# Reshaping a minibinder against a bacterial acetyltransferase

A phenylalanine sits in a loop of this Pseudomonadota acetyltransferase, flanked in sequence by two nearby aspartates. That aromatic and acidic patch marks one end of the site addressed by a 63-residue minibinder.

Target sequence: MTEPTQPNTRQAQGGEFAVKSFQELTTGELMAIYRLRQQVFIIEQNCPYPDIDESDLSARHVFNSDHSKIVAYARIVTDEFGDFHIGRVVVAATQRHQGLGQSLMKTAIGLCQDRDSQRPIIISAQSYLSSFYQALGFEATGDYYLEDNIPHMRMILAPE

Starting binder: SLEEELKKAREKAEKAAEIAAEFEKEEMKAEGKPKKVEKTQAIWVRVRGVYYRFEVPITIEVD

Backbone model:
């Protein structure tokens, strides 16, 4: 007996993520996303840089669907070759280490693969998080660099 | 030529594998892991918009 999966049941159980284009975001959602990114990438990491960029206009924005507060976010940008970049991956400090980051990434990966399963997915990862991304199937590239004295590497999830 | 670019890409992959080995070496020191590990490190390098996979043998030895 095989019946279609009932995704609505899982979508109603907290930890569900919304997926919207820039144009589909409400001004309240956009404000909450930028507040979260600013809090973590600039304030917590003590790193002044222009976090908001033009890629936000073409990105798919993935965030928790809890209406009271956005606490987890990532964006998907398609580059000129059609390859996907998952970036701006962030979880609010109070929500870390509860599996939310893994759920966020699995959702973002699925969205990329559903769009085009023949394209690689690219991330830029702090090197100490490599085991987390390797468990999701990412492998290292030849691009290593330092950002705020923290080693970073570009990793990809290759198409099958 | 693509052939020359792929040769340079292999050299880049070999250098990146050495960097990855240094990170793993530091983790092994912290955990008291085995003194020697031999493995093949997969490294992807983008050439003309296409990723090529290189397998690089590495040896990690904790002093």
């Amino acid at each position: 007996m095989t019946e279609p999966t009932q995704p609505n049941t899982r979508q109603a159980q907290g930890g569900e993520f919304a997926v919207k284009s820039f144009q589909e975001l409400t001004t309240g959602e956009l404000m909450a996303i930028y507040r979260l990114r600013q809090q973590v990438f600039i304030i917590e990491q003590n790193c002044p840089y222009p976090d908001i960029d033009e890629s936000d206009l073409s990105a798919r924005h993935v965030f928790n669907s809890d209406h009271s507060k956005i606490v987890a976010y990532a964006r998907i940008v398609t580059d000129e070759f059609g390859d996907f970049h998952i970036g701006r991956v962030v979880v609010a400090a109070t929500q870390r280490h509860q599996g939310l980051g893994q759920s966020l990434m699995k959702t973002a990966i699925g969205l990329c693969q559903d769009r085009d399963s023949q394209r690689p997915i690219i991330i830029s990862a702090q090197s100490y998080l490599s085991s987390f991304y390797q468990a999701l199937g990412f492998e290292a590239t030849g691009d290593y660099y330092l950002e705020d004295n923290i080693p970073h590497m570009r990793m990809i999830l290759a198409p099958e | 030529s693509l052939e020359e670019e792929l040769k340079k890409a292999r050299e880049k992959a070999e250098k990146a594998a050495e960097i990855a080995a240094e990170f793993e070496k530091e983790e092994m020191k912290a955990e008291g892991k085995p003194k020697k590990v031999e493995k093949t490190q997969a490294i992807w390098v983008r050439v003309r918009g296409v990723y090529y996979r290189f397998e690089v043998p590495i040896t990690i030895e904790v002093d």

All structures and outcomes here were computed, so "better" and "worse" reflect predictions about the interface and never a measured affinity.

The starting binder presented a helix and two strands. On the helix, K12 formed a salt bridge with target D143, while A16, I19 and F23 gathered around target Y144. On the first strand, I43 rested on target T141, W44 paired its backbone with target A140 and G142, and R46 reached the target's D79, F81 and D83. On the second, Y51 lay against target I122 and I156, and R53 paired with target E139.

Each candidate was built from, and compared with, the best design so far, called the reference. Below, positions up to 63 belong to the binder and higher numbers to the target.

## F23E/V45Y/R46K

This candidate was predicted to bind far worse than the start, and it had no reliable pose. F23 had covered target S127, Y144 and P151, V45 had grazed G142, and R46 had bridged D79 and D83. Lysine keeps the charge but lacks arginine's flat, multi-donor tip, though any of the replacements could have been responsible.

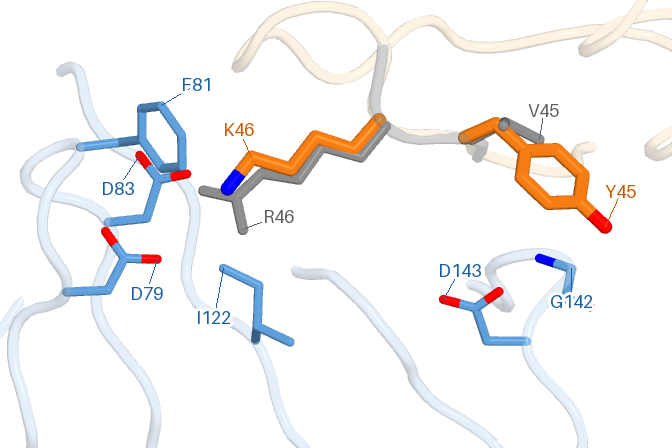
R46K and V45Y near target D79, F81, D83 and G142, with old side chains gray, new ones orange and target residues blue. The close-ups each come from a single predicted structure, whose polar contacts are dashed; some don't hold up in repeat predictions, and the text doesn't count them.

## R46S/R53Y

A large drop in affinity was expected for this pair. R46 had formed salt bridges with target D79 and D83, and R53 with E139. Neutral side chains cannot supply that charge pairing, which may explain why no convincing complex emerged.

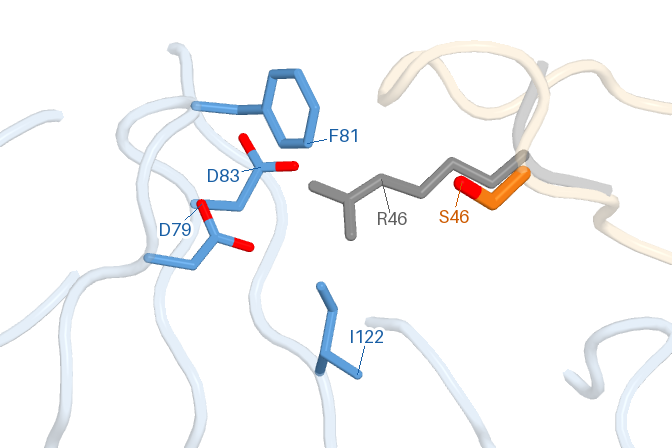
R46S laid onto the earlier pose, beside target D79, F81 and D83.

## A20V/F23E

These replacements were predicted to boost binding, and the candidate became the reference. On the helix, A20 had brushed target Y144, whereas V20 lightly met A140 and M153. E23 traded phenylalanine's packing for a hydrogen bond to target S127. Extra nonpolar bulk or the polar contact could have helped. Evidently F23E could be accommodated, shifting suspicion in the first candidate toward its partners.

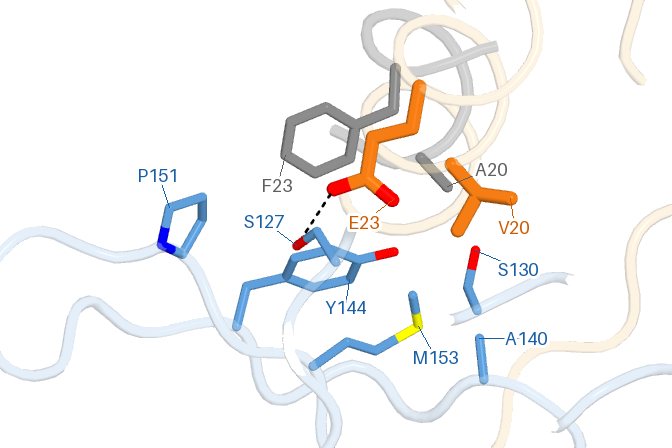
F23E and A20V among target S127, A140, Y144 and M153.

## E23Q/E27Q/I43L

Together, these were expected to reduce affinity. Q23 kept the hydrogen bond to target S127, Q27 lost a faint contact with S131, and L43 leaned on A140 instead of T141. Removing helix charges or changing the strand residue's branching might have mattered.

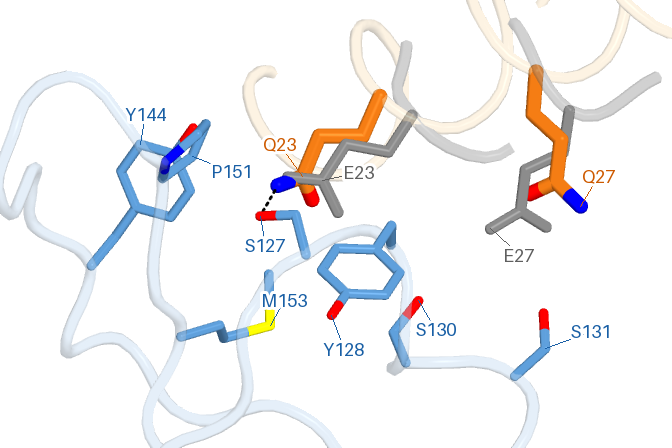
E23Q and E27Q near target S127, Y128 and S131.

## E23Y/A42M/R46K

The candidate was predicted to bind worse. Y23 exchanged a hydrogen bond for packing on target S127 and Y128, and M42 pressed against E139, which alanine had only skimmed. K46, however, kept none of arginine's contacts with target F81 and D83, and A16 left G142. The added packing apparently did not offset these losses.

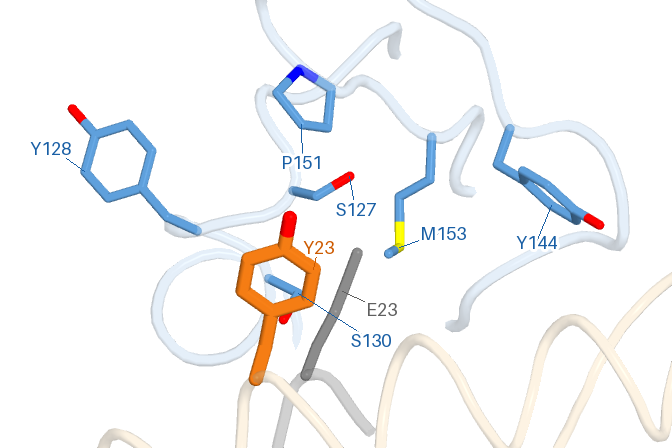
E23Y beside target S127, Y128 and Y144.

## I19L/A42Y/R46H

This combination was predicted to diminish binding sharply, leaving no dependable pose. I19 had rested on target Y144, and A42 had sat close to E139 and A140. Histidine, shorter than arginine and usually neutral, seems a poor partner for target D83, although tyrosine at 42 might also have crowded the interface.

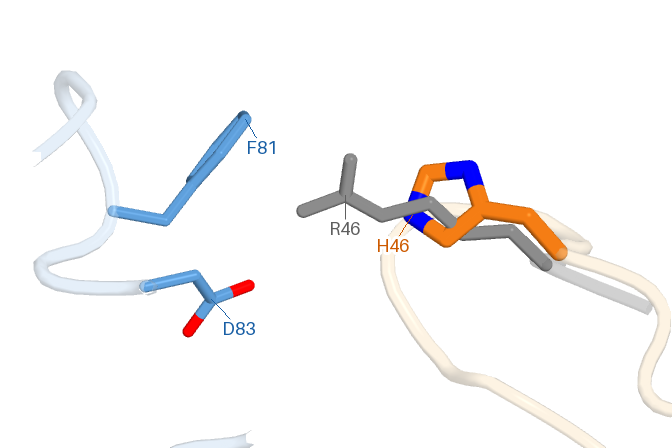
R46H near target F81 and D83.

## R10G/P34K/Y51W

These replacements were expected to enhance affinity, and all were carried forward. Helix position 10 and loop position 34 made no lasting target contact before or after. W51 kept tyrosine's packing on target I122 and I156, extended it to T141, and hydrogen-bonded to D83. An indole offers a broad nonpolar face and an NH donor, a plausible fit for this mixed surface, but it was not tested alone.

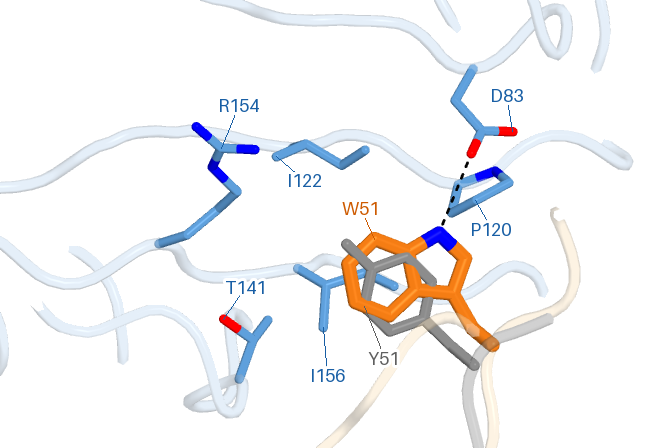
Y51W among target D83, I122, T141 and I156.

## V20F/W51I

Predicted binding was much worse, with no trustworthy placement of the binder. V20 had been nestled against target M153, where phenylalanine may have been too large. Isoleucine at 51 could neither donate tryptophan's hydrogen bond to target D83 nor be expected to cover as much surface.

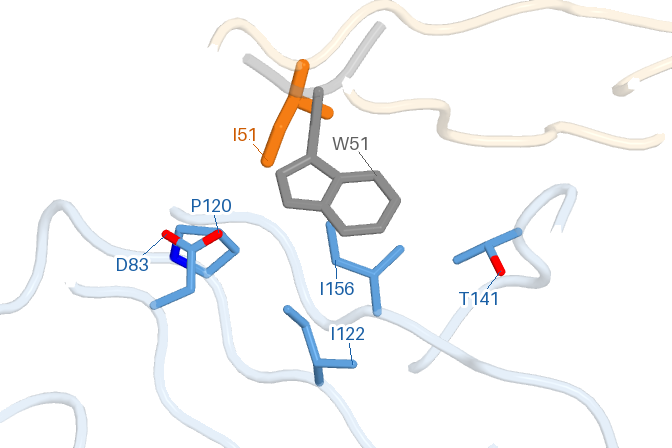
W51I laid onto the earlier pose, near target D83, I122 and I156.

## K12Y/E23P/Q41R

Here a steep loss of affinity was expected, and the pose was unresolved. Tyrosine removed the charge that K12 had paired with target D143. Proline could not replace E23's hydrogen bond to S127 and tends to disrupt helices. Q41 had made only glancing contact with target A140.

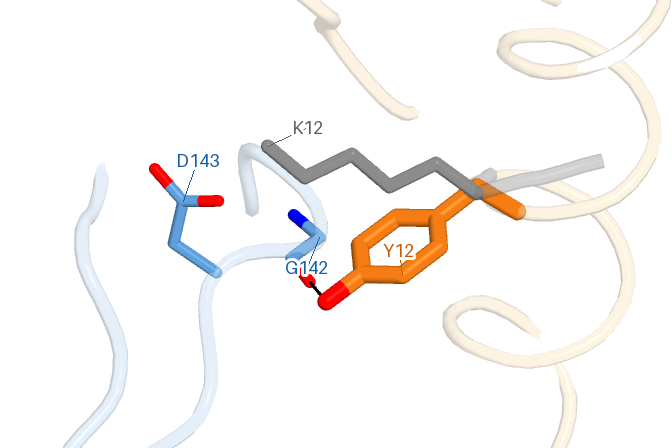
K12Y beside target G142 and D143.

## A16Y/I43M

This pair was predicted to bind far worse. Y16 kept alanine's contact with target G142, packed on Y144 and hydrogen-bonded to its backbone. M43 reached A140 as well as T141. The contacts do not explain the loss, though larger side chains might strain a close fit.

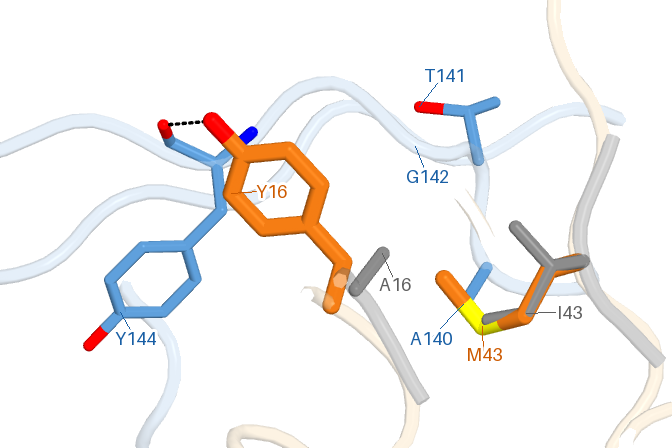
A16Y and I43M along target A140, T141, G142 and Y144.

## I19W/W44T

The replacements were predicted to diminish binding greatly, and no credible pose remained. Besides its backbone pairing, W44 had hydrogen-bonded to target E139 and covered T141, I156 and A158. Threonine suits a strand but is probably too small for that role. Tryptophan at 19 also put considerable bulk where isoleucine had met target Y144.

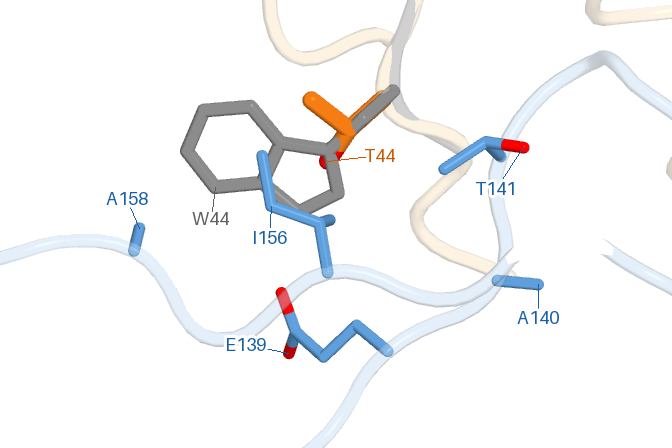
W44T laid onto the earlier pose, near target E139, T141, I156 and A158.

## E23Q/R46W

Reduced affinity was expected for this candidate, which adopted a different pose. Q23 again preserved the hydrogen bond to target S127, but W46 had no steady partner. An aromatic ring apparently could not stand in for a cation at the target's D79, F81 and D83.

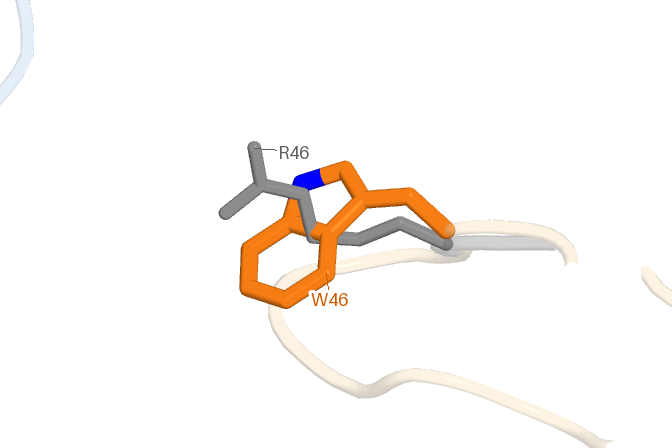
R46W with the old binder laid onto the new pose, and no target residue close enough to draw.

## E23L/Q41E

Binding was predicted to be essentially unchanged, so the reference stayed. L23 gave up the hydrogen bond to target S127 and settled against P151, while E41 lost a marginal contact with A140. That hydrogen bond therefore seemed dispensable, perhaps because nonpolar packing could compensate.

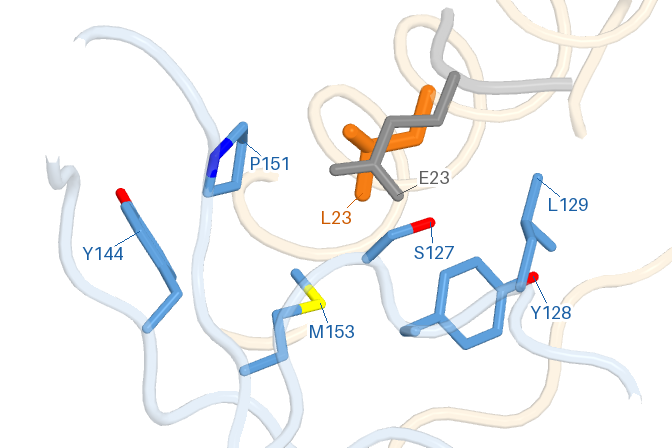
E23L near target S127, Y144 and P151.

## W44M/R46Y

This candidate was predicted to bind much worse and could not be placed with confidence. Methionine is hydrophobic but lacks the ring and donor that W44 had offered target I156 and E139. Tyrosine at 46 could not form salt bridges with D79 and D83. Either loss might have sufficed.

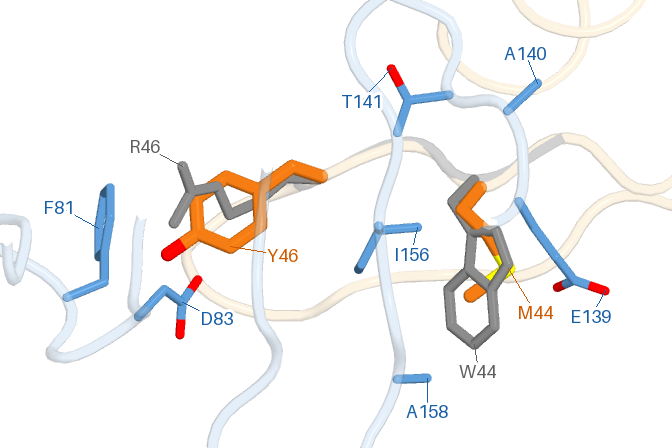
W44M and R46Y laid onto the earlier pose, near target F81, D83, E139 and I156.

## E23N/W44V

The pair was expected to reduce affinity severely. The shorter N23 only grazed target S127. In a shifted pose, V44 paired its backbone with target Y144 and L146 instead of A140 and G142, and packed on Y145. R46, though unchanged, lost D79, F81 and D83. This suggests that tryptophan's side chain had helped hold the strand in register.

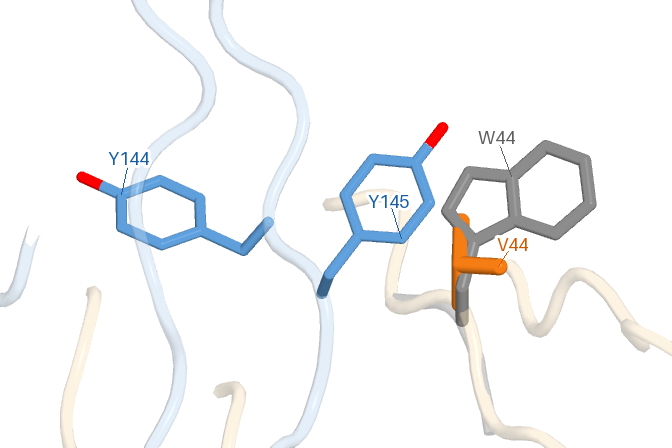
W44V beside target Y144 and Y145, with the old binder laid onto the new pose.

## I43E/G49W/W51Y

A large decline in binding was predicted, with no settled pose. Glutamate put a charge where I43 had rested on target T141, and tryptophan replaced a flexible loop glycine near F81. W51Y surrendered the indole that bonded to target D83, but earlier designs had docked with tyrosine there, making the other replacements likelier causes.

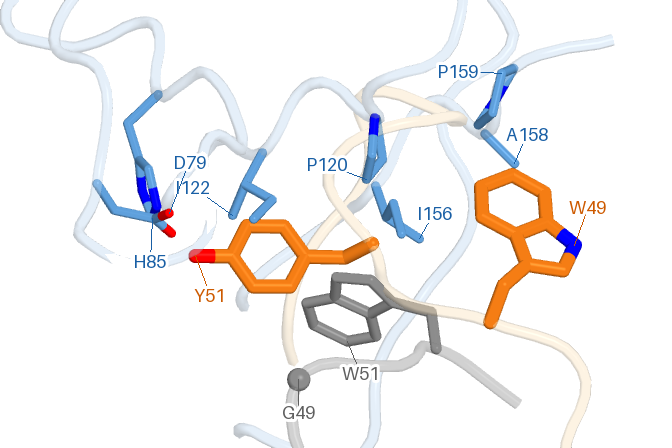
W51Y and G49W laid onto the earlier pose, near target D79, I122 and I156.

## I43V/R53K

These conservative replacements were predicted to diminish binding. V43 still rested on target T141, but K53 scarcely reached E139, arginine's salt-bridge partner, and A16 lost contact with G142. As at position 46, positive charge alone may have been insufficient.

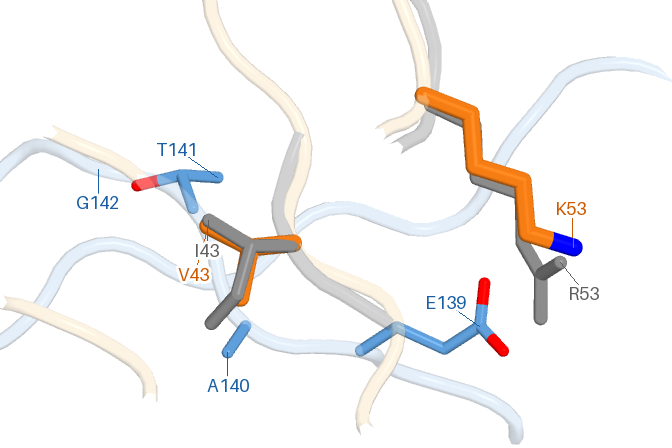
I43V and R53K near target E139, T141 and G142.

## E18Q/V37I

The candidate was predicted to bind better and became the reference. Neither helix position 18 nor strand position 37 held a steady target contact before or after, so direct contacts do not explain the gain. An effect on the binder's own fold or charge is possible.

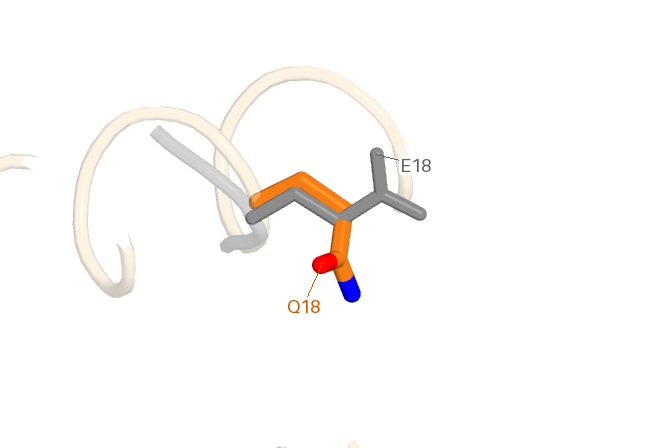
E18Q, with no target residue close enough to draw.

## E23S/R46F

This pair was expected to reduce affinity greatly, and the binder docked differently. E23 had hydrogen-bonded to target S127 and packed against it and L129, whereas S23 only brushed S127. F46 made no stable contact. Losing arginine's salt bridges to target D79 and D83 again seemed a likely contributor.

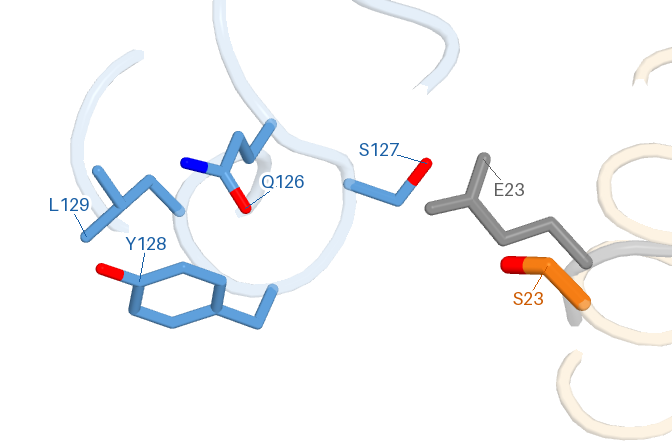
E23S near target S127, Y128 and L129.

## The resulting design

The best design carried R10G/E18Q/A20V/F23E/P34K/V37I/Y51W. It was predicted to bind far better than the start, with a confidently modelled interface.

Final binder: SLEEELKKAGEKAEKAAQIVAEEEKEEMKAEGKKKKIEKTQAIWVRVRGVWYRFEVPITIEVD

In this model, V20 packed against target Y128 and M153, and E23, E24 and E27 lined L129. Q41 hydrogen-bonded to target Y128.

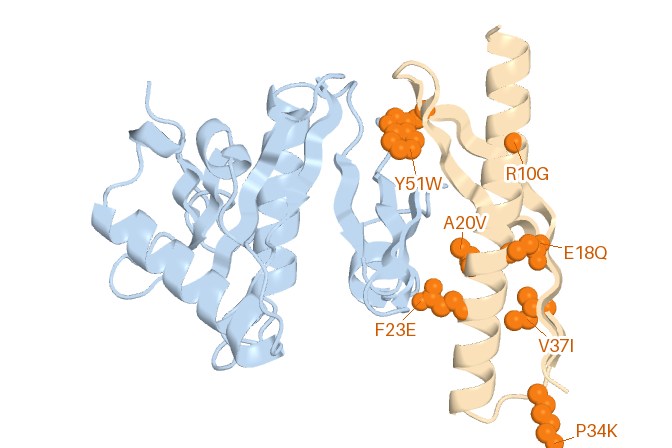
The final complex, with the target pale blue, the binder pale orange and side chains that differ from the start as orange spheres.

## What this target wants

Because replacements always came in groups, the preferences at individual positions are inferences. The predictions favor a binder strand paired with target A140 and G142, carrying tryptophan at 44 to cover T141, I156 and A158 and bond to E139. They favor arginine at 46 for target D79, F81 and D83, and at 53 for E139. Tryptophan at 51 suits the surface spanning target D83, I122 and I156, and isoleucine at 43 suits T141.

Along the helix, the predictions favor lysine at 12 opposite target D143 and compact nonpolar residues at 16, 19 and 20, against G142, Y144 and M153. Position 23 appears more forgiving, accepting glutamate or leucine.

They argue against shrinking W44, replacing either interface arginine even with lysine, putting proline in the helix, and adding aromatic bulk at 16, 19 or 20.